The target is the uncharacterized protein YbdF of Escherichia coli O157:H7.

Target sequence: MDKQSLHETAKRLALELPFVELCWPFGPEFDVFKIGGKIFMLSSELRGVPFINLKSDPQKSLLNQQIYPSIKPGYHMNKKHWISVYPGEEISEALLRDLINDSWNLVVDGLAKRDQKRVRPG

Starting nanobody, numbered sequentially: EVQLLESGGGEVQPGGSLRLSCAASGFTLSDYQMSWYRQAPGKQREWVSVINSEGRIYYAESVKGRFTISRDNAKNTLYLQMSSLRAEDTAVYYCAKLVPPEDDPEDPFKLYWGQGTLVTVKP

In silico complex, binder last:
């Protein structure tokens, strides 16, 4: 995944998920993607390098950081539960989709049961 | 301990000017994204302006051209110069520091707020 594609691909994949709201609560430099009023993805730049912040299971987060050089502890996020994904050839669209879907589901799992049923058909 | 203390609010006539200050302690202000927000009576708190750690500045459309955000790193102080003030600018103004909470995965960004300073624009 190159620098030019990371944000566009992540945005497309996130907006394919149900009930996603794109907003700018911290100003225009942070694209903020919410489900049920809670952030599951944030995209921005660090010194001109694009990145994506995603919620991740702590054990999966540690494993992914060991396997993928472009996956690092969450920048400006809780580093136990959040990762940052940077451009890198090892970051495929399939991997990014899996990471984005995982984040959306983790955030939905933390919503009230009524809200979980509203955003999930089953 | 992080502290943000706003000052400079008051009453002003339409078209007037005020300069708000936010004295920061417990951290180096220029290392963080710093923002101004405002809350009018009965409304939600809204973003007004931001200066990031690299010095990039953005404004809400409703204040663009009338408000100027700045910082003085030697005084560790954030400013908001407001001009051409209108009745709709009446609000409590807050400065805010953007930080992630260490132990709250449900709220990955946290804003540390000052106490606010009231700006009233009266005819």
């Amino acid at each position: 995944m190159d620098k030019q594609s990371l944000h566009e691909t992540a945005k497309r994949l996130a907006l394919e998920l149900p009930f996603v709201e794109l907003c700018w609560p911290f100003g225009p430099e942070f694209d903020v993607f919410k489900i049920g009023g809670k952030i599951f993805m944030l995209s921005s730049e660090l010194r001109g390098v694009p990145f994506i912040n995603l919620k991740s299971d702590p054990q999966k987060s540690l494993l992914n950081q060991q396997i993928y050089p472009s996956i690092k502890p969450g920048y400006h996020m809780n580093k136990k539960h959040w990762i940052s994904v940077y451009p890198g050839e090892e970051i495929s669209e399939a991997l990014l989709r899996d990471l984005i879907n995982d984040s959306w589901n983790l955030v939905v799992d933390g919503l009230a049961k009524r809200d979980q049923k509203r955003v999930r058909p089953g | 301990e992080v502290q943000l203390l706003e000052s400079g609010g008051g009453e002003v006539q339409p078209g007037g000017s005020l300069r708000l200050s936010c004295a920061a302690s417990g951290f180096t202000l220029s290392d963080y994204q710093m923002s101004w927000y405002r809350q009018a009576p009965g409304k939600q708190r809204e973003w007004v302006s931001v200066i990031n750690s690299e010095g990039r500045i953005y404004y809400a459309e409703s204040v663009k051209g009338r408000f100027t955000i700045s910082r003085d790193n030697a005084k560790n102080t954030l400013y908001l110069q407001m001009s051409s003030l209108r009745a709709e600018d009446t609000a409590v103004y807050y400065c805010a520091k953007l930080v992630p909470p260490e132990d709250d995965p449900e709220d990955p960004f946290k804003l540390y707020w000052g106490q606010g300073t009231l700006v009233t624009v009266k005819p």

All structures and binding effects here are computational predictions, not experimental measurements.

## Step 1

The substitutions Pro105Glu and Glu106Arg together are predicted neither to help nor to hurt binding. In the template (the best design so far, initially the starting nanobody), Pro105 in CDR3 rests against target His81 and hydrogen-bonds through its backbone to Trp82, while Glu106 forms salt bridges with target Lys38 and Lys55. Charge reversal should disrupt those bridges, but the variant cannot be placed reliably, so the tolerance is unexplained.

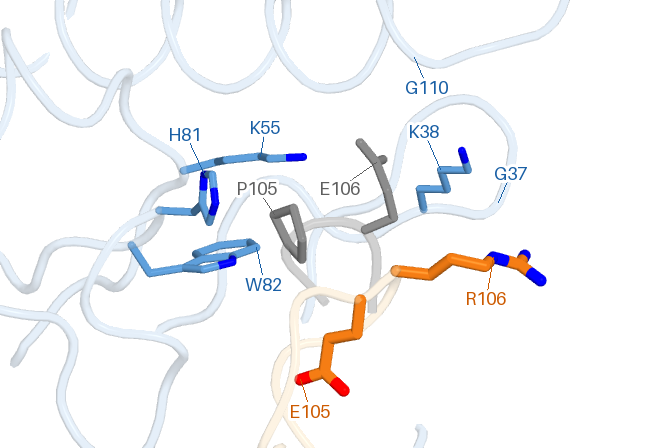
Pro105Glu and Glu106Arg (old side chains gray, new orange) with target Lys38, Lys55, His81 and Trp82 (blue). Only one of the repeated predictions is pictured each time, with dashes for its possible hydrogen bonds; the description keeps to bonds found in a majority of the models.

## Step 2

With Pro100Asn and Pro105Asn, the modelled binder performs like the template. These CDR3 prolines meet a target loop, Pro100 at His76 and Met77, Pro105 at His81. Neither ring seems essential, although the asparagines' contacts are uncertain.

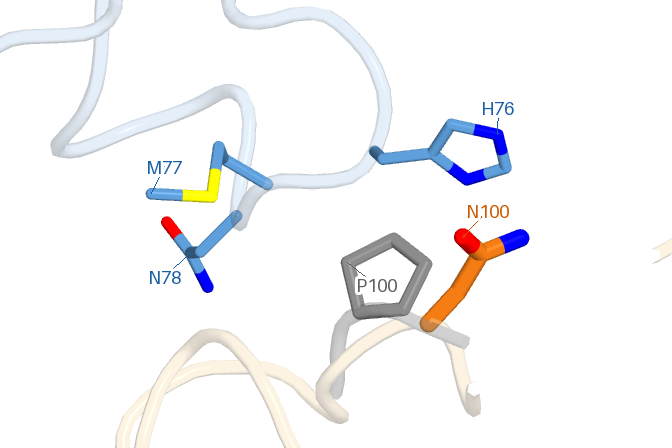
Pro100Asn with target His76, Met77 and Asn78.

## Step 3

In silico, Pro105Tyr with Leu111Phe looks like a downgrade. In CDR3, Pro105 lies against target His81 and Leu111 against target Phe26. Larger aromatic groups might crowd either site, but no dependable model of the complex confirms this.

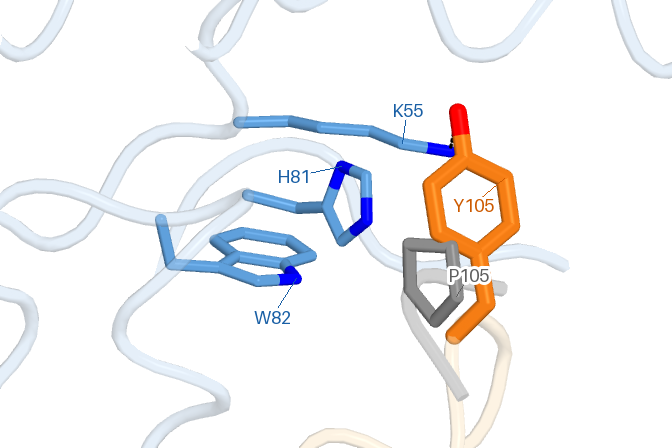
Pro105Tyr with target Lys55, His81 and Trp82.

## Step 4

By the model's reckoning, the Glu102Gln and Glu106Asp variant binds as well as the template. Its geometry is unresolved, but the chemistry is conservative: Glu102 bonds to target Asn78 through its backbone, which glutamine shares, and Asp106 keeps the charge that suits target Lys38 and Lys55.

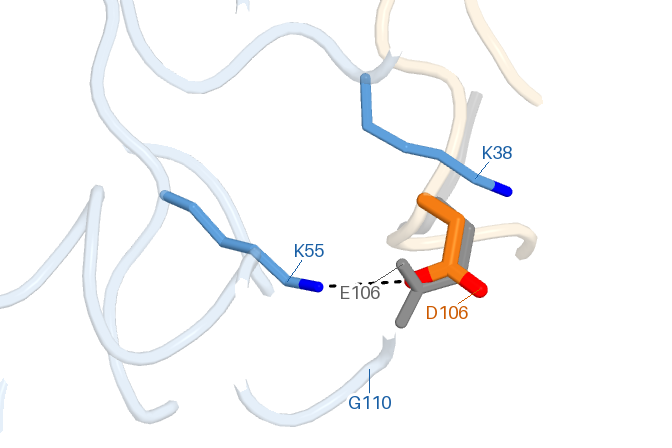
Glu106Asp with target Lys38 and Lys55.

## Step 5

Glu54Gly with Phe109Leu leaves predicted binding unchanged. Glu54 in CDR2 leans on target Arg47 and hydrogen-bonds to its backbone. Phe109 in CDR3 occupies a largely hydrophobic target patch of Phe26, Phe30, Leu42, His76 and Met77. Shrinking both side chains appears tolerable, though the new contacts are unknown.

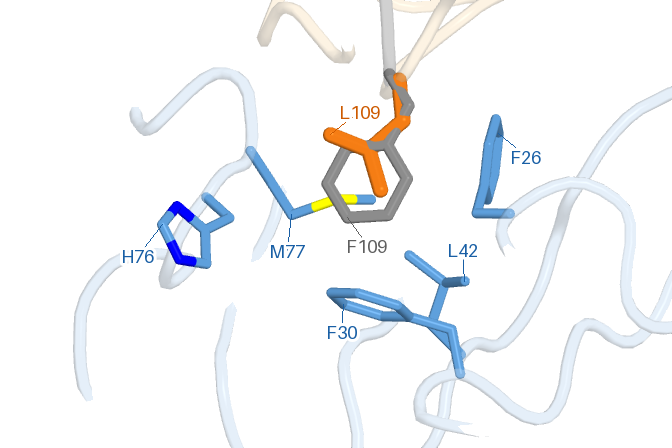
Phe109Leu with target Phe26, Phe30, Leu42 and Met77.

## Step 6

Asn52Arg and Glu106Tyr together hurt computed binding. Asn52 in CDR2 hydrogen-bonds to target Glu29, and Glu106 pairs with the target lysines. Arginine may be too long for the first role, and tyrosine lacks the charge for the second; without a trustworthy structure, both remain inferences.

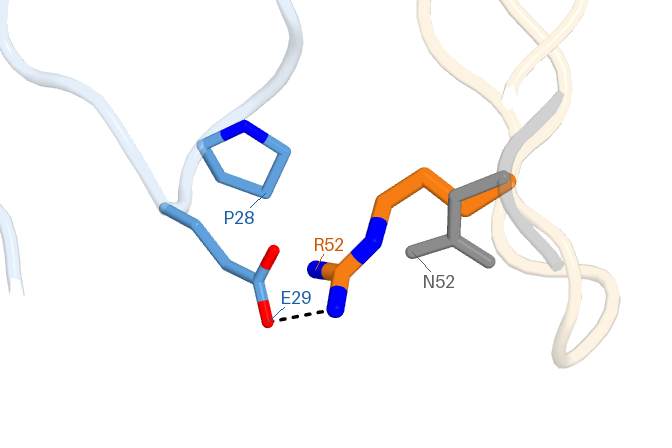
Asn52Arg with target Pro28 and Glu29, the old binder superimposed on the new pose.

## Step 7

Carrying Asp103Leu and Phe109Val, the binder is expected to match the template. Asp103 in CDR3 only grazes target Asn78, so it probably has little to lose. Valine keeps position 109 hydrophobic, though how it meets the target is unclear.

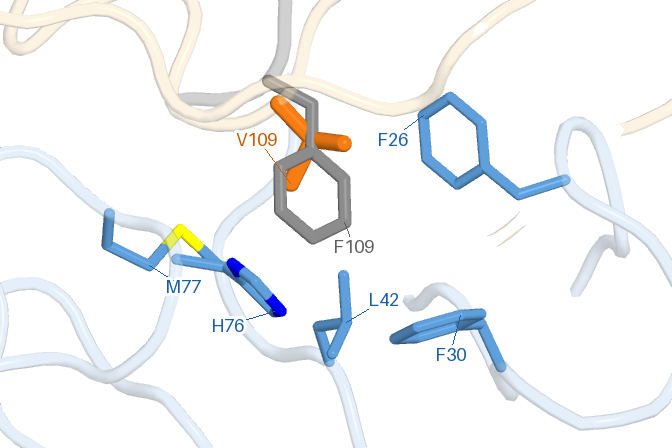
Phe109Val with target Phe26, Phe30, Leu42 and Met77.

## Step 8

Pro101Thr with Phe109Val looks neutral in the calculation. Pro101, also in CDR3, has only marginal contact with target Asn78. The variant's placement is uncertain, but again position 109 seems not to need an aromatic ring.

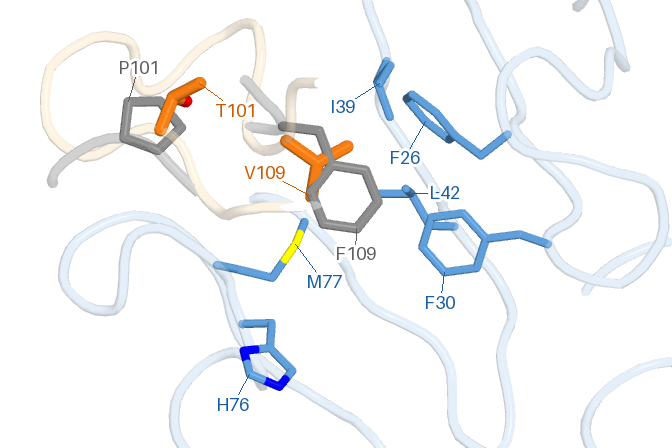
Phe109Val and Pro101Thr with target Phe26, Phe30, Ile39 and Met77.

## Step 9

The model rates the Tyr58Asn and Glu106Lys variant a weaker binder than the template. Tyr58 in CDR2 covers target Pro28 and Glu29 and hydrogen-bonds to the latter. No reliable arrangement emerges for the variant. Lys106 could repel the target lysines, but Arg106 is tolerated in step 1, so losing the tyrosine may matter more.

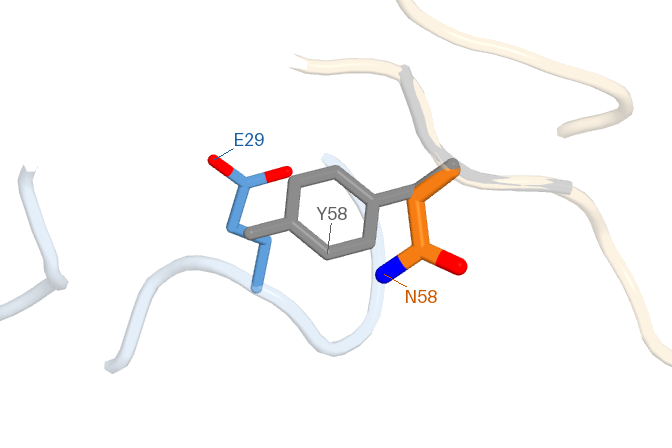
Tyr58Asn with target Glu29, the old binder superimposed on the new pose.

## Step 10

Arg56Lys with Phe109Leu strengthens predicted binding, and this variant becomes the template. In CDR2, the salt bridge from Arg56 to target Glu29 dwindles to a faint lysine contact. Leu109 retains target Phe26, Phe30 and Leu42 but gives up His76 and Met77, and binder Pro100 also loses Met77. These losses do not explain the gain, and neither substitution can be credited alone.

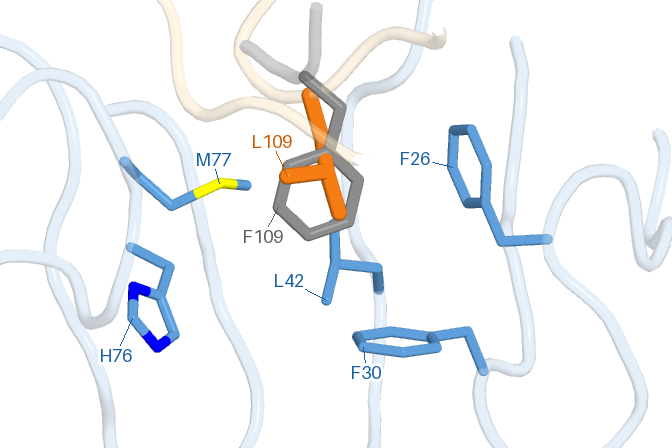
Phe109Leu with target Phe26, Phe30, Leu42, His76 and Met77.

## Step 11

Pro101Asn and Asp104Ser together help modelled binding slightly, and both are carried forward. These CDR3 positions merely brush target Asn78, before and after. The small benefit may reflect altered loop flexibility or charge rather than direct contact.

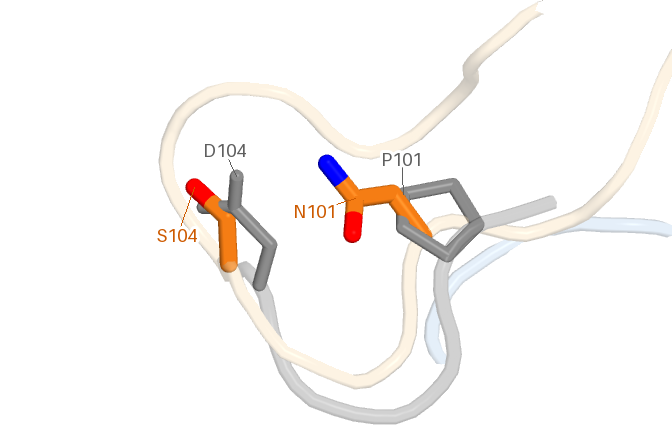
Pro101Asn and Asp104Ser, with no target residue near enough to draw.

## Step 12

With Asn52Lys and Leu109Tyr, the binder is predicted to underperform the template. Lys52 loses asparagine's hydrogen bond to target Glu29 and scarcely reaches Glu45. Tyr109 keeps leucine's target partners, which in this template include Met77. Binder Glu102 and Pro105 gain contacts, but Tyr58 leaves target Pro28 and Leu98 leaves target Phe30. Taken with step 6, this suggests that long cations fit position 52 poorly, despite the nearby acid.

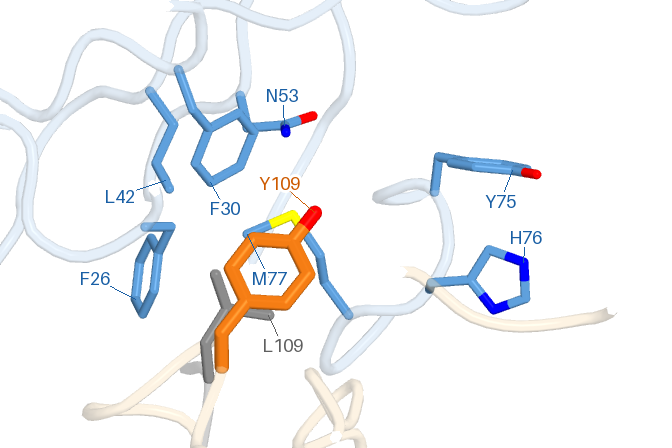
Leu109Tyr with target Phe26, Phe30, Leu42 and Met77.

## Step 13

In silico, Glu54Arg with Pro105Asp looks like a setback. Arg54 replaces an acid lying close to target Glu29, forms a salt bridge with target Glu45, and shifts its packing from Leu46 and Arg47 to Gly48. Asp105 adds hydrogen bonds to target Lys55, Asn78 and His81, and further salt bridges appear elsewhere. The contacts do not account for the decline; new polar pairs may fail to repay the cost of shedding water.

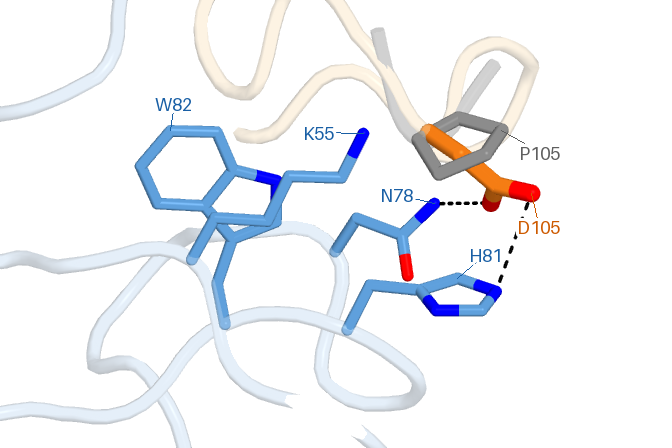
Pro105Asp with target Lys55, Asn78, His81 and Trp82.

## Step 14

By the model's estimate, the Pro105Glu and Leu109Val variant is as good a binder as the template, which is retained. Glu105 adds a salt bridge to target Lys55, while the shorter Val109 keeps target Phe26 and Met77 but loses Phe30 and Leu42. Electrostatic gain and packing loss may cancel.

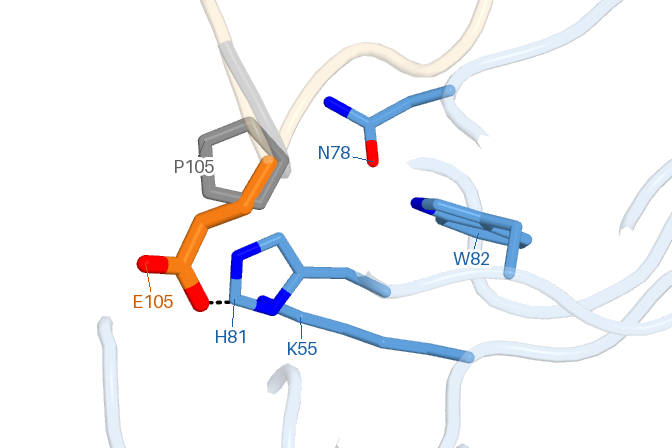
Pro105Glu with target Lys55, Asn78, His81 and Trp82.

## Step 15

Leu98Met with Pro105His greatly strengthens predicted binding, giving a new template. Met98 in CDR3 meets target Phe26 and Phe30, as leucine does. His105 gives up proline's contacts with target His81 and Trp82 and finds no lasting partner. Instead, neighbouring Ser104 settles against His81 and bonds through its backbone to target Lys55. Framework Trp47 gains target Phe26, whose backbone loses a hydrogen bond with binder Gln33. Flexible methionine may fit the aromatic rings better, or the loop may sit more favorably; the two substitutions' effects cannot be separated.

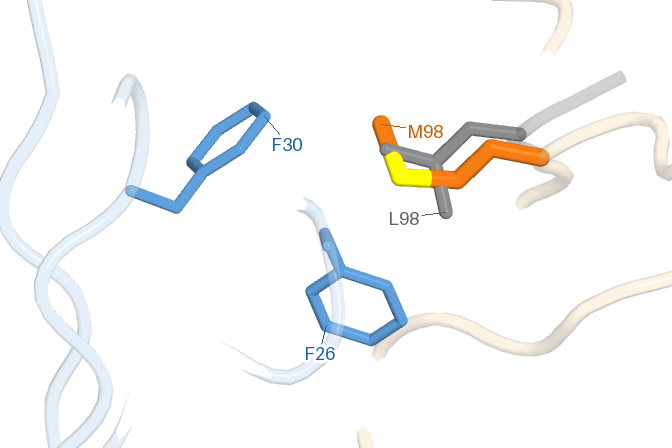
Leu98Met with target Phe26 and Phe30.

## Step 16

Glu54Asp and Pro108Trp together severely hurt computed binding. Glu54 touches target Leu46, while Pro108 in CDR3 nestles among target Ile39, Met77 and Trp82. The variant cannot be positioned with confidence. Tryptophan plausibly overfills this site and removes proline's restraint on the loop, although the shortened acid may contribute.

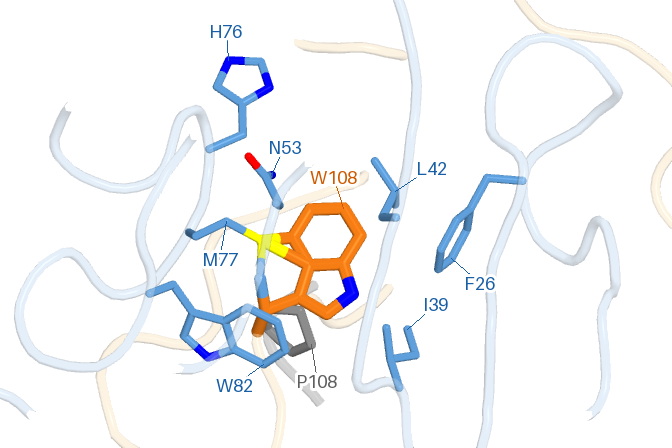
Pro108Trp with target Ile39, Leu42, Met77 and Trp82.

## Step 17

With Tyr32Ser and Pro100Gln, the modelled binder performs like the template, and neither is kept. Position 32 in CDR1 makes no persistent target contact in either form. Gln100 preserves packing against target His76 and Met77 and adds a hydrogen bond to the His76 backbone. Binder Gln33 gains target Phe30, but Trp47 loses target Phe26, perhaps offsetting these additions.

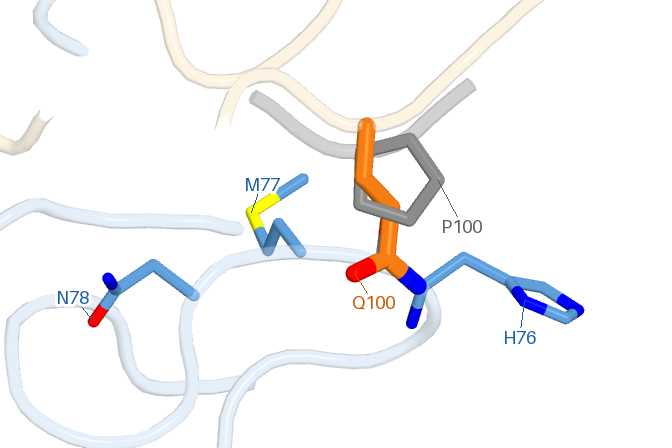
Pro100Gln with target His76, Met77 and Asn78.

## What the predictions favor

The best design is that of step 15, combining Arg56Lys, Leu98Met, Pro101Asn, Asp104Ser, Pro105His and Phe109Leu. It is predicted to bind far better than the starting nanobody, with moderate confidence in its interface.

Final sequence: EVQLLESGGGEVQPGGSLRLSCAASGFTLSDYQMSWYRQAPGKQREWVSVINSEGKIYYAESVKGRFTISRDNAKNTLYLQMSSLRAEDTAVYYCAKMVPNEDSHEDPLKLYWGQGTLVTVKP

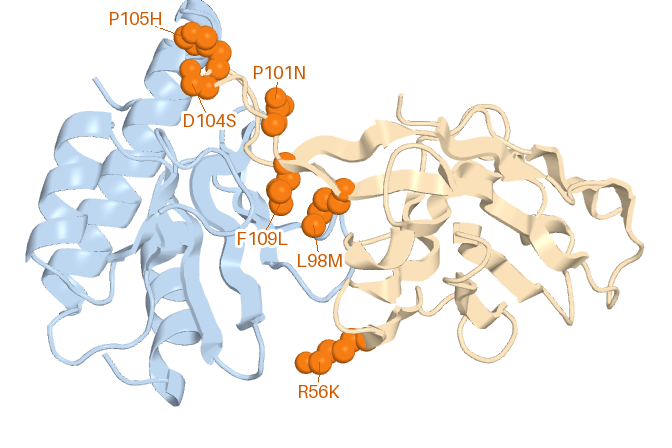
The final complex, with the target pale blue, the binder pale orange and substituted side chains as orange spheres.

The predictions favor a hydrophobic core around target Phe26, supplied by binder Trp47, Met98, Leu109 and Leu111. Aliphatic side chains suffice at 109. Beside this core, compact Pro108 fits against target Ile39, Met77 and Trp82, and Pro100 covers target His76 and Met77.

Polar contacts complete the interface. Binder Asn52 offers a short hydrogen-bonding group to target Glu29, flanked by the ring of Tyr58, and acidic Glu106 pairs with target Lys38, although that charge appears replaceable. The backbones of binder Glu102 and Ser104 engage target Asn78 and Lys55, while binder Tyr37 and Asp107 bond to the target backbone at Pro25 and Ile39.

The predictions disfavor bulk at binder position 108, long cations at 52 and loss of the ring at 58, each an inference from paired substitutions. They also caution against pursuing extra salt bridges and hydrogen bonds for their own sake, since these can accompany unchanged or weaker predicted binding.